Scientist: The target is an acyl-CoA thioester hydrolase from the Terrabacteria group: MFETIIHPRVSETDAVGHINNTVVPVWFEAGRRDFFAIFGPPEDFSQWRMIVAGFTVNFEHELTYPAPVTVRTWVERVGNSSLTLHEELHQHGTRCATGRTTYVNVNPATKRSEPLSDAVRLELARHQFDGDHAQHESTAHP

The starting binder is: MRFRLEVRVRYRDKADPSVILTAVAVAEYPETSSATDVKIALLNQLRGIFQRLGTIEFRNTRID

Folding the sequences together gives this model.
Amino acid sequence: MFETIIHPRVSETDAVGHINNTVVPVWFEAGRRDFFAIFGPPEDFSQWRMIVAGFTVNFEHELTYPAPVTVRTWVERVGNSSLTLHEELHQHGTRCATGRTTYVNVNPATKRSEPLSDAVRLELARHQFDGDHAQHESTAHP
Amino acid sequence: MRFRLEVRVRYRDKADPSVILTAVAVAEYPETSSATDVKIALLNQLRGIFQRLGTIEFRNTRID
């Protein structure tokens, strides 16, 4: 599981102090930082492989300023050339949003989808979502 | 590569929560554009329509 702490900014609120839903794609993207690093050096965009194919978010509770927001990201499913992430936003110990994102592994030179490598599959398995994490306290392994 | 990004927002009507409303917006963009910026632009087009609670679905399809 990947975990990232976001400190909301006042510019990210609407007039009544609730977080604009337009920031949620940005916050989930911030939570994918270490996930993206599995596929290559993050500074080399010419070698970037992860192309988004789909994304769903369920908003369950309002997010507010200024309390920190925790972004949690798991690998839900690994296909031949694709994968799905399970993503959550937490604030004040409450799950406020749940997300699911699908990526396709595309070779940047050929522009074609490619199978995920065995090395990548092994690293992804370390972050697997087991489907009942609400009753399960995961222990991070470095 | 070029993509078609569809956003679908599904939410309960405020006046009658038994009514489920759907709003859809679509963009086409090249691989050189930020997919996140396109998602934000589409959500901004729908800002006056959707509720704060509900579901948002994005579907991004290669079209070339």

Colleague: All structures and outcomes here are computed predictions, untested by experiment.

Scientist: The first trial is p.Asn60Ile. The binder's strand residue Asn60 pairs with target Ala53 and hydrogen-bonds to the backbone of target Val52. What happens?

Colleague: Predicted binding is weaker, with no reliable placement of the binder. Isoleucine cannot make that side-chain hydrogen bond, which probably matters.

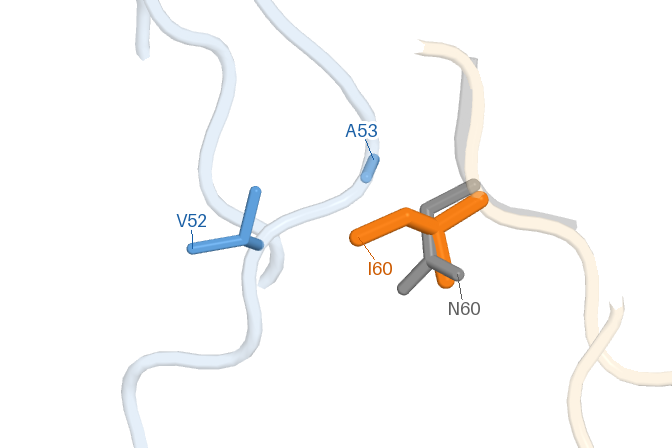
The p.Asn60Ile site with target Val52 and Ala53, showing the old side chain gray, the new orange and target residues blue. In every panel, a dashed line is a polar contact in that particular model; the text goes by what most predictions agree on, which may be fewer bonds.

Scientist: And p.Glu57Leu + p.Asn60Met? On the same strand, Glu57 only grazes target Phe55 and Thr56.

Colleague: The pair is expected to reduce affinity, and the pose is uncertain. Methionine also lacks Asn60's amide, though either mutation could be responsible.

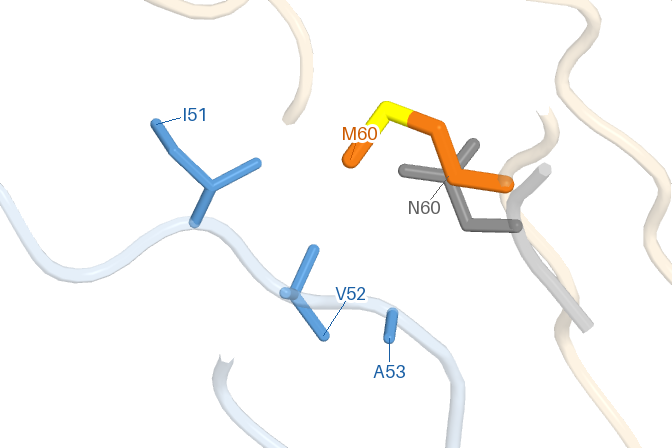
The p.Asn60Met site with target Ile51, Val52 and Ala53.

Scientist: What about p.Met1Glu? The binder's terminal methionine rests against target Ile51, Val106 and Lys111.

Colleague: It is a predicted loss, leaving no dependable pose. An acid may suit this partly hydrophobic patch poorly, despite the lysine.

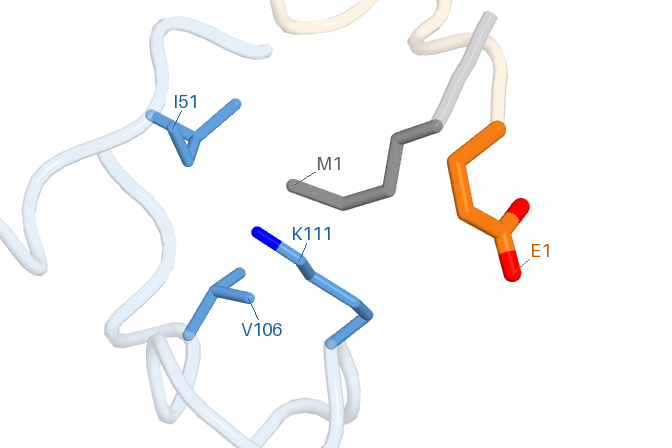
The p.Met1Glu site with target Ile51, Val106 and Lys111.

Scientist: Does p.Met1Asp, a shorter acid at that patch, behave differently?

Colleague: It too is predicted to be deleterious. Its contacts are unresolved, but the shared charge is a plausible cause.

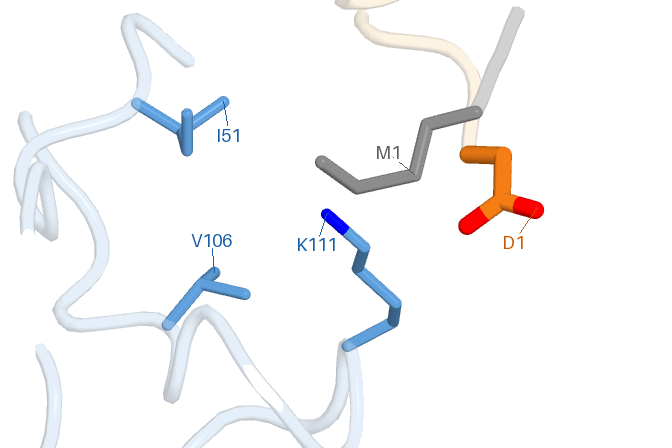
The p.Met1Asp site with target Ile51, Val106 and Lys111.

Scientist: In the binder's helix, Leu43 leans on target Thr22 and Pro25. What does p.Leu43Val do?

Colleague: It weakens predicted binding, and the binder cannot be placed confidently. Valine may reach too little of that surface, and it favors helices less.

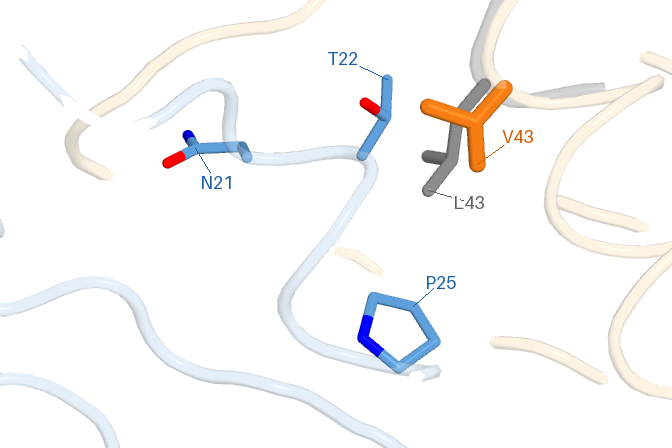
The p.Leu43Val site with target Asn21, Thr22 and Pro25.

Scientist: How about p.Phe3Tyr, where the binder's first strand meets target Ile51?

Colleague: Affinity is expected to fall. No clear pose emerges, but a hydroxyl could be costly to bury against isoleucine.

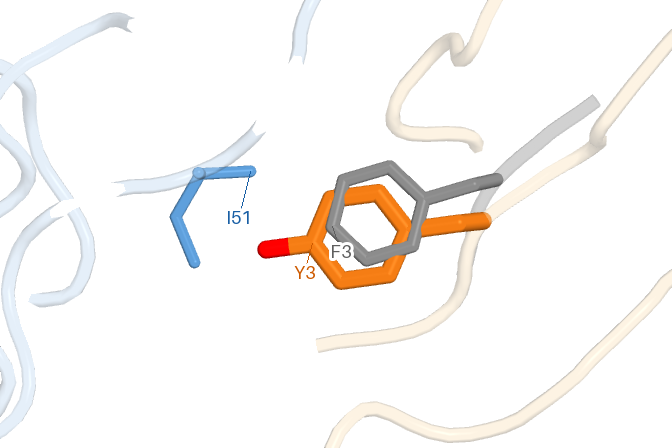
The p.Phe3Tyr site with target Ile51.

Scientist: Next is p.Thr36His + p.Arg52Leu. Helical Thr36 touches target Pro25 and Val26 and hydrogen-bonds to Glu29. The binder's loop residue Arg52 forms salt bridges with target Asp14 and Glu62.

Colleague: This is a predicted loss, with the placement in doubt. Leucine cannot form those bridges and histidine may crowd the helix contact, but their effects are inseparable here.

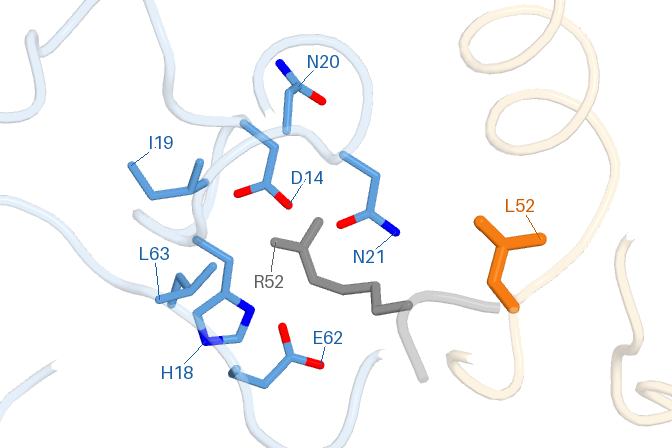
The p.Arg52Leu site, overlaid on the earlier pose, with target residues including Asp14, His18 and Glu62.

Scientist: And p.Phe58Ala? This strand residue lies against target Phe55 and pairs with its backbone.

Colleague: It is expected to enhance affinity and becomes the working design. Alanine keeps both interactions. Binder Arg47 and Glu57 now reach target Asn20 and Thr56 respectively, while binder Thr36 leaves target Pro25 and Val26. A smaller side chain may let the strands settle together.

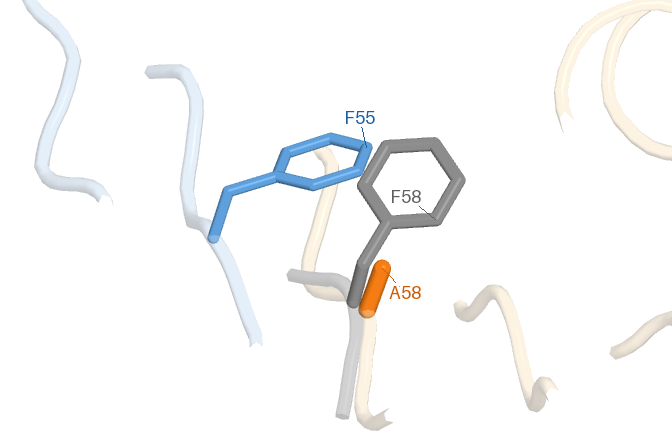
The p.Phe58Ala site with target Phe55.

Scientist: From there, what of p.Met1Glu + p.Leu43Ser? Met1 now touches target Val106 and Lys111, and Leu43 still meets target Thr22 and Pro25.

Colleague: Predicted binding is far weaker, with no trustworthy pose. Putting an acid and a small polar residue at two packing sites probably costs too much.

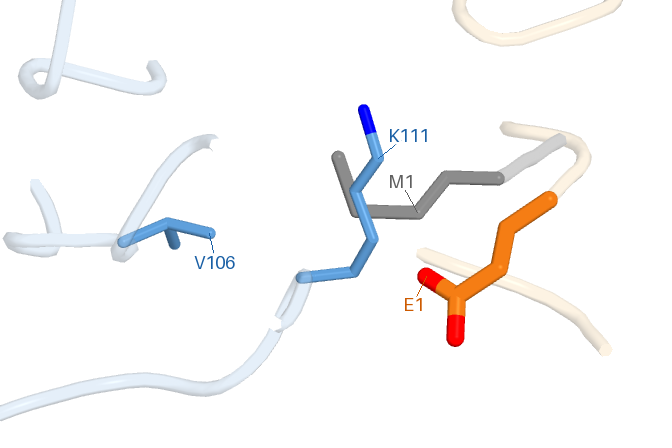
The p.Met1Glu site, overlaid on the earlier pose, with target Val106 and Lys111.

Scientist: Consider p.Phe50Ser + p.Gly54Val. Loop residue Phe50 contacts target Asn21 and Thr22, while strand residue Gly54 pairs with target Phe59.

Colleague: That brings a large predicted gain, and both join the working design. Ser50 touches target Asn20, its backbone bonding to target Asn21, and Val54 keeps the pairing. Binder Gln51 gains a hydrogen bond to target Ile19's backbone, and binder Ile56 reaches target Pro25, although some packing is lost, including Leu43's against target Thr22. The loop may fit this polar surface better, or valine may steady the strand; neither mutation is isolated.

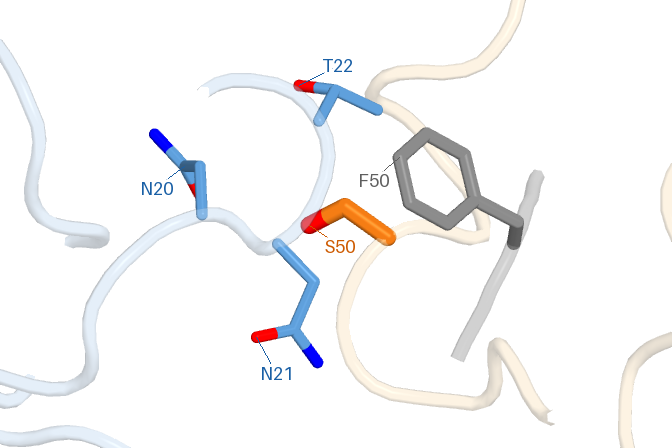
The p.Phe50Ser site, with the old binder overlaid on the new pose, beside target Asn20, Asn21 and Thr22.

Scientist: What about p.Ile56Phe + p.Asn60Trp? Ile56 sits among target Pro25, Phe55, Val57 and Phe59, and Asn60 still bonds to target Val52.

Colleague: Expected affinity drops sharply. Backbone pairing survives, but Phe56 stops packing against target Pro25 and Val57. Trp60 spreads onto target Gly54 and Phe55 while losing the Val52 bond, and binder Met1, Phe3 and Thr36 lose interactions. The added bulk may shift the binder.

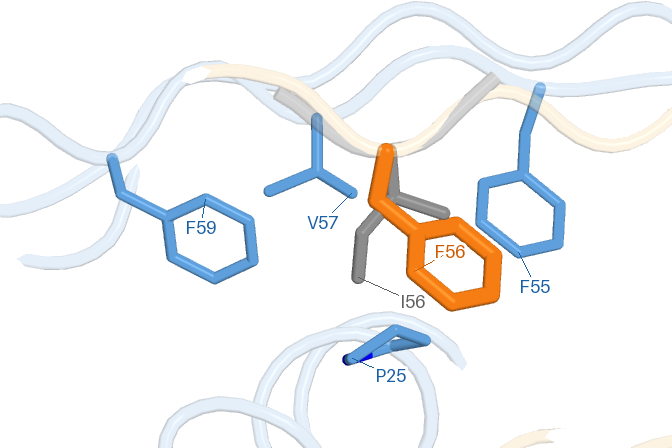
The p.Ile56Phe site with target Pro25, Phe55, Val57 and Phe59.

Scientist: And p.Met1Ser, replacing the methionine against target Val106 and Lys111?

Colleague: It is predicted to be neutral, so Met1 stays. Serine makes no lasting contact, suggesting that this packing is dispensable here and that the earlier acids suffer from their charge.

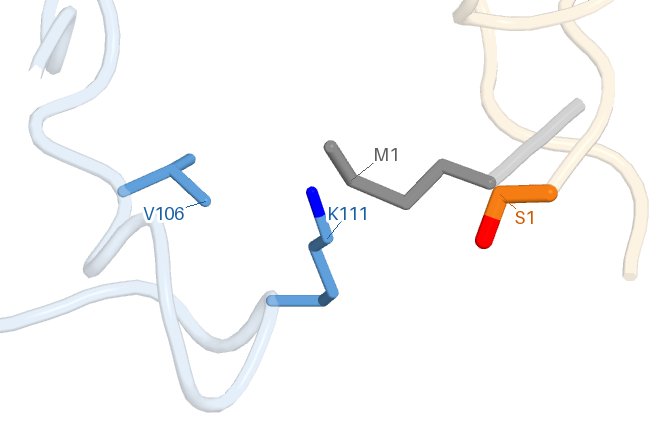
The p.Met1Ser site with target Val106 and Lys111.

Scientist: Helical Ala35 has no stable target contact. How does p.Ala35Tyr fare?

Colleague: Predicted binding is stronger, and Tyr35 enters the working design. It reaches target Val52, probably covering hydrophobic surface that alanine cannot.

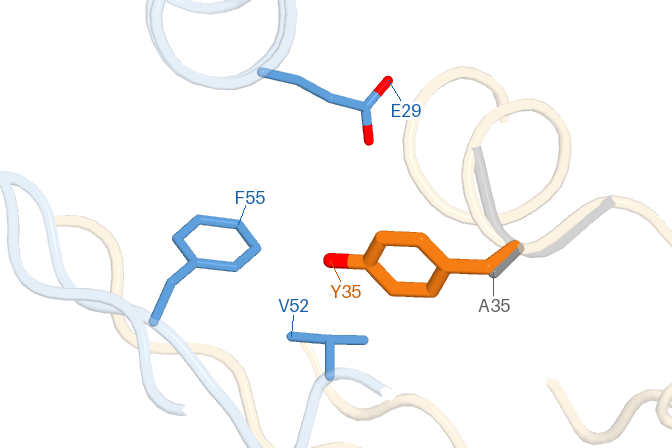
The p.Ala35Tyr site with target Glu29, Val52 and Phe55.

Scientist: Next is p.Lys39Ile + p.Gln51Leu. Helical Lys39 forms a salt bridge with target Glu29, touches target Phe55 and lies near target Arg32's like charge. Gln51 bonds to target Ile19.

Colleague: Together they are predicted to be deleterious. Ile39 contacts target Pro25 and Phe55, Leu51 merely brushes the target, and binder Ser50 leaves target Asn20. The new packing apparently fails to repay the lost salt bridge and hydrogen bond.

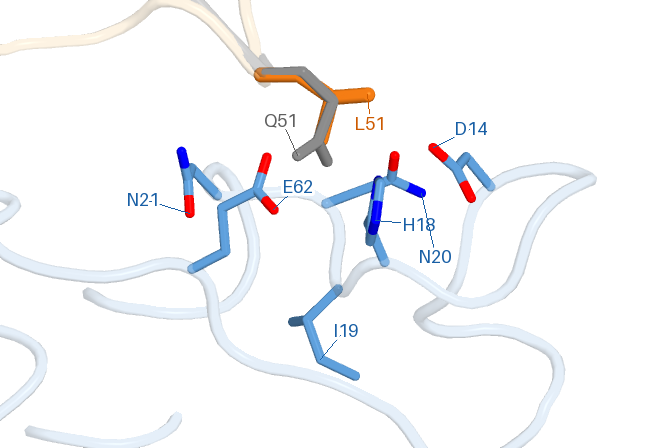
The p.Gln51Leu site with target residues including Asp14, His18, Ile19 and Asn21.

Scientist: What of p.Lys39Asp + p.Thr55Leu? That changes the same lysine and a strand threonine that skims target Val57, Asn58 and Phe59.

Colleague: The predicted loss is large, and no pose is convincing. Aspartate may repel target Glu29, though Leu55 could contribute.

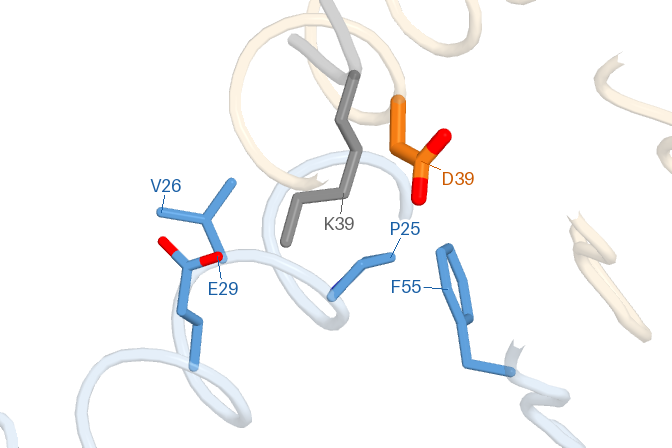
The p.Lys39Asp site, overlaid on the earlier pose, with target Pro25, Val26, Glu29 and Phe55.

Scientist: And p.Arg47Thr? This helix arginine now hardly reaches target Thr22.

Colleague: Predicted binding is essentially unchanged, and Arg47 stays. Threonine makes the same glancing contact, so the position probably contributes little.

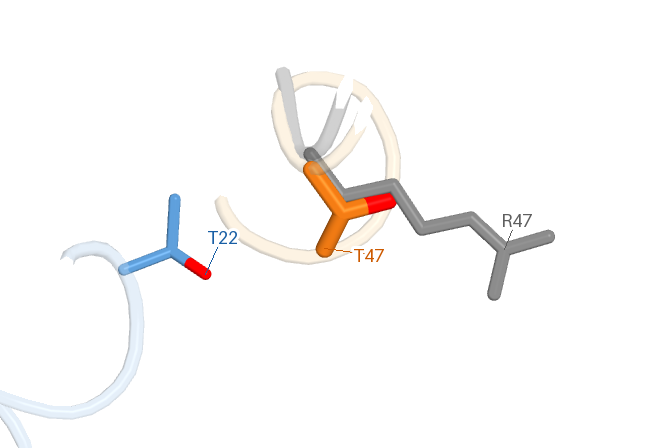
The p.Arg47Thr site with target Thr22.

Scientist: What does p.Tyr35Asp do, replacing the ring against target Val52?

Colleague: It is expected to reduce affinity. Aspartate still touches Val52 but sits near target Glu29, so repulsion likely compounds the loss of the ring.

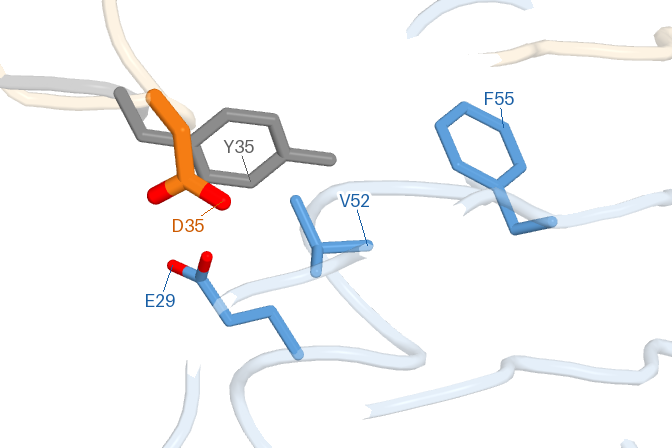
The p.Tyr35Asp site with target Glu29, Val52 and Phe55.

Scientist: How about p.Lys39Leu + p.Ser50Leu? Lys39 bridges to target Glu29, and Ser50 meets target Asn20 and Asn21.

Colleague: Predicted binding weakens. Leu39 retains target Phe55 without the salt bridge, and Leu50 has no steady contact. Binder Leu43 loses target Pro25, and Gln51 loses its hydrogen bond. Either site may need its polar residue.

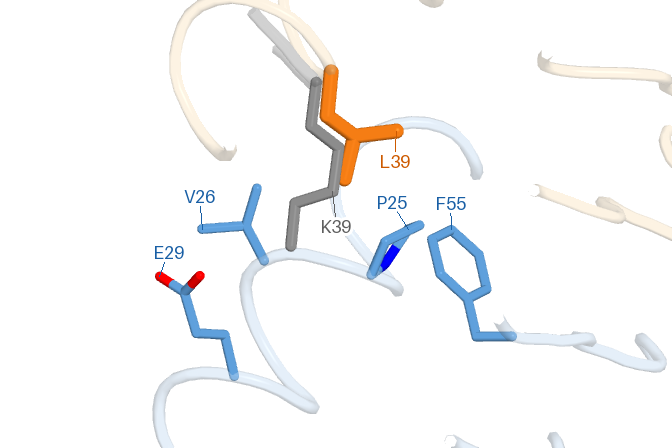
The p.Lys39Leu site with target Pro25, Val26, Glu29 and Phe55.

Scientist: And p.Gln51Trp + p.Ile56Phe? Gln51 bonds to target Ile19, while Ile56 nestles against target Pro25, Phe55 and Phe59.

Colleague: They are predicted to be strongly deleterious. Trp51 only grazes target Asp14, and binder Ser50 leaves target Asn20. Phe56 trades packing against target Phe55 for Thr22 and Val57. The lost hydrogen bond and the bulkier rings may both disturb the fit.

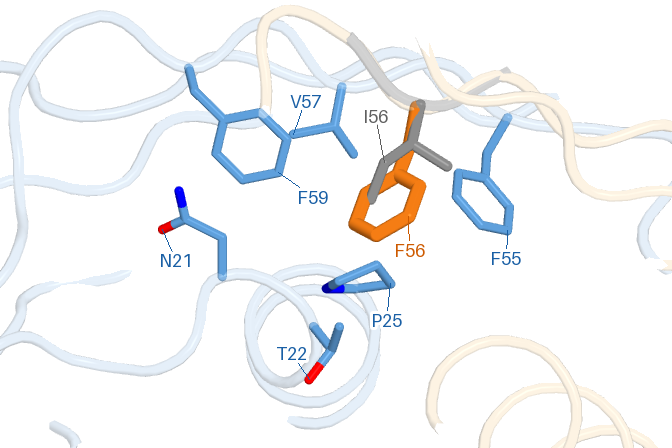
The p.Ile56Phe site with target residues including Thr22, Pro25, Phe55 and Phe59.

Scientist: Which design ranks best overall?

Colleague: The one carrying p.Ala35Tyr + p.Phe50Ser + p.Gly54Val + p.Phe58Ala, with a confidently modelled interface and far stronger predicted binding than the start: MRFRLEVRVRYRDKADPSVILTAVAVAEYPETSSYTDVKIALLNQLRGISQRLVTIEARNTRID

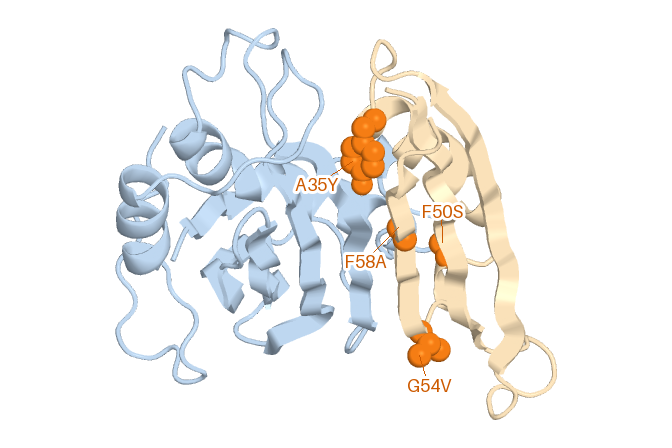
The final complex, with the target pale blue, the binder pale orange and side chains differing from the start as orange spheres.

Scientist: So what does this target want from a binder?

Colleague: The predictions favor a binder strand whose positions 54, 56, 58 and 60 pair with the backbones of target Phe59, Val57, Phe55 and Ala53. They prefer alanine over phenylalanine at 58, alongside isoleucine at 56 and a hydrogen-bonding asparagine at 60. Binder Val54 and Ser50 are favored as a pair, with Ser50 and Gln51 engaging target residues Ile19 to Asn21.

On the binder's helix, they favor tyrosine at 35 against target Val52, leucine at 43 against target Pro25, and polar Thr36 and positive Lys39 facing target Glu29. Binder position 3 suits phenylalanine, without a hydroxyl, against target Ile51.

They disfavor acids at binder positions 1 and 35. On the less certain evidence of combined mutations, they also argue against an acid at 39, hydrophobic replacements at 39, 50 and 51, and large rings at 56 and 60.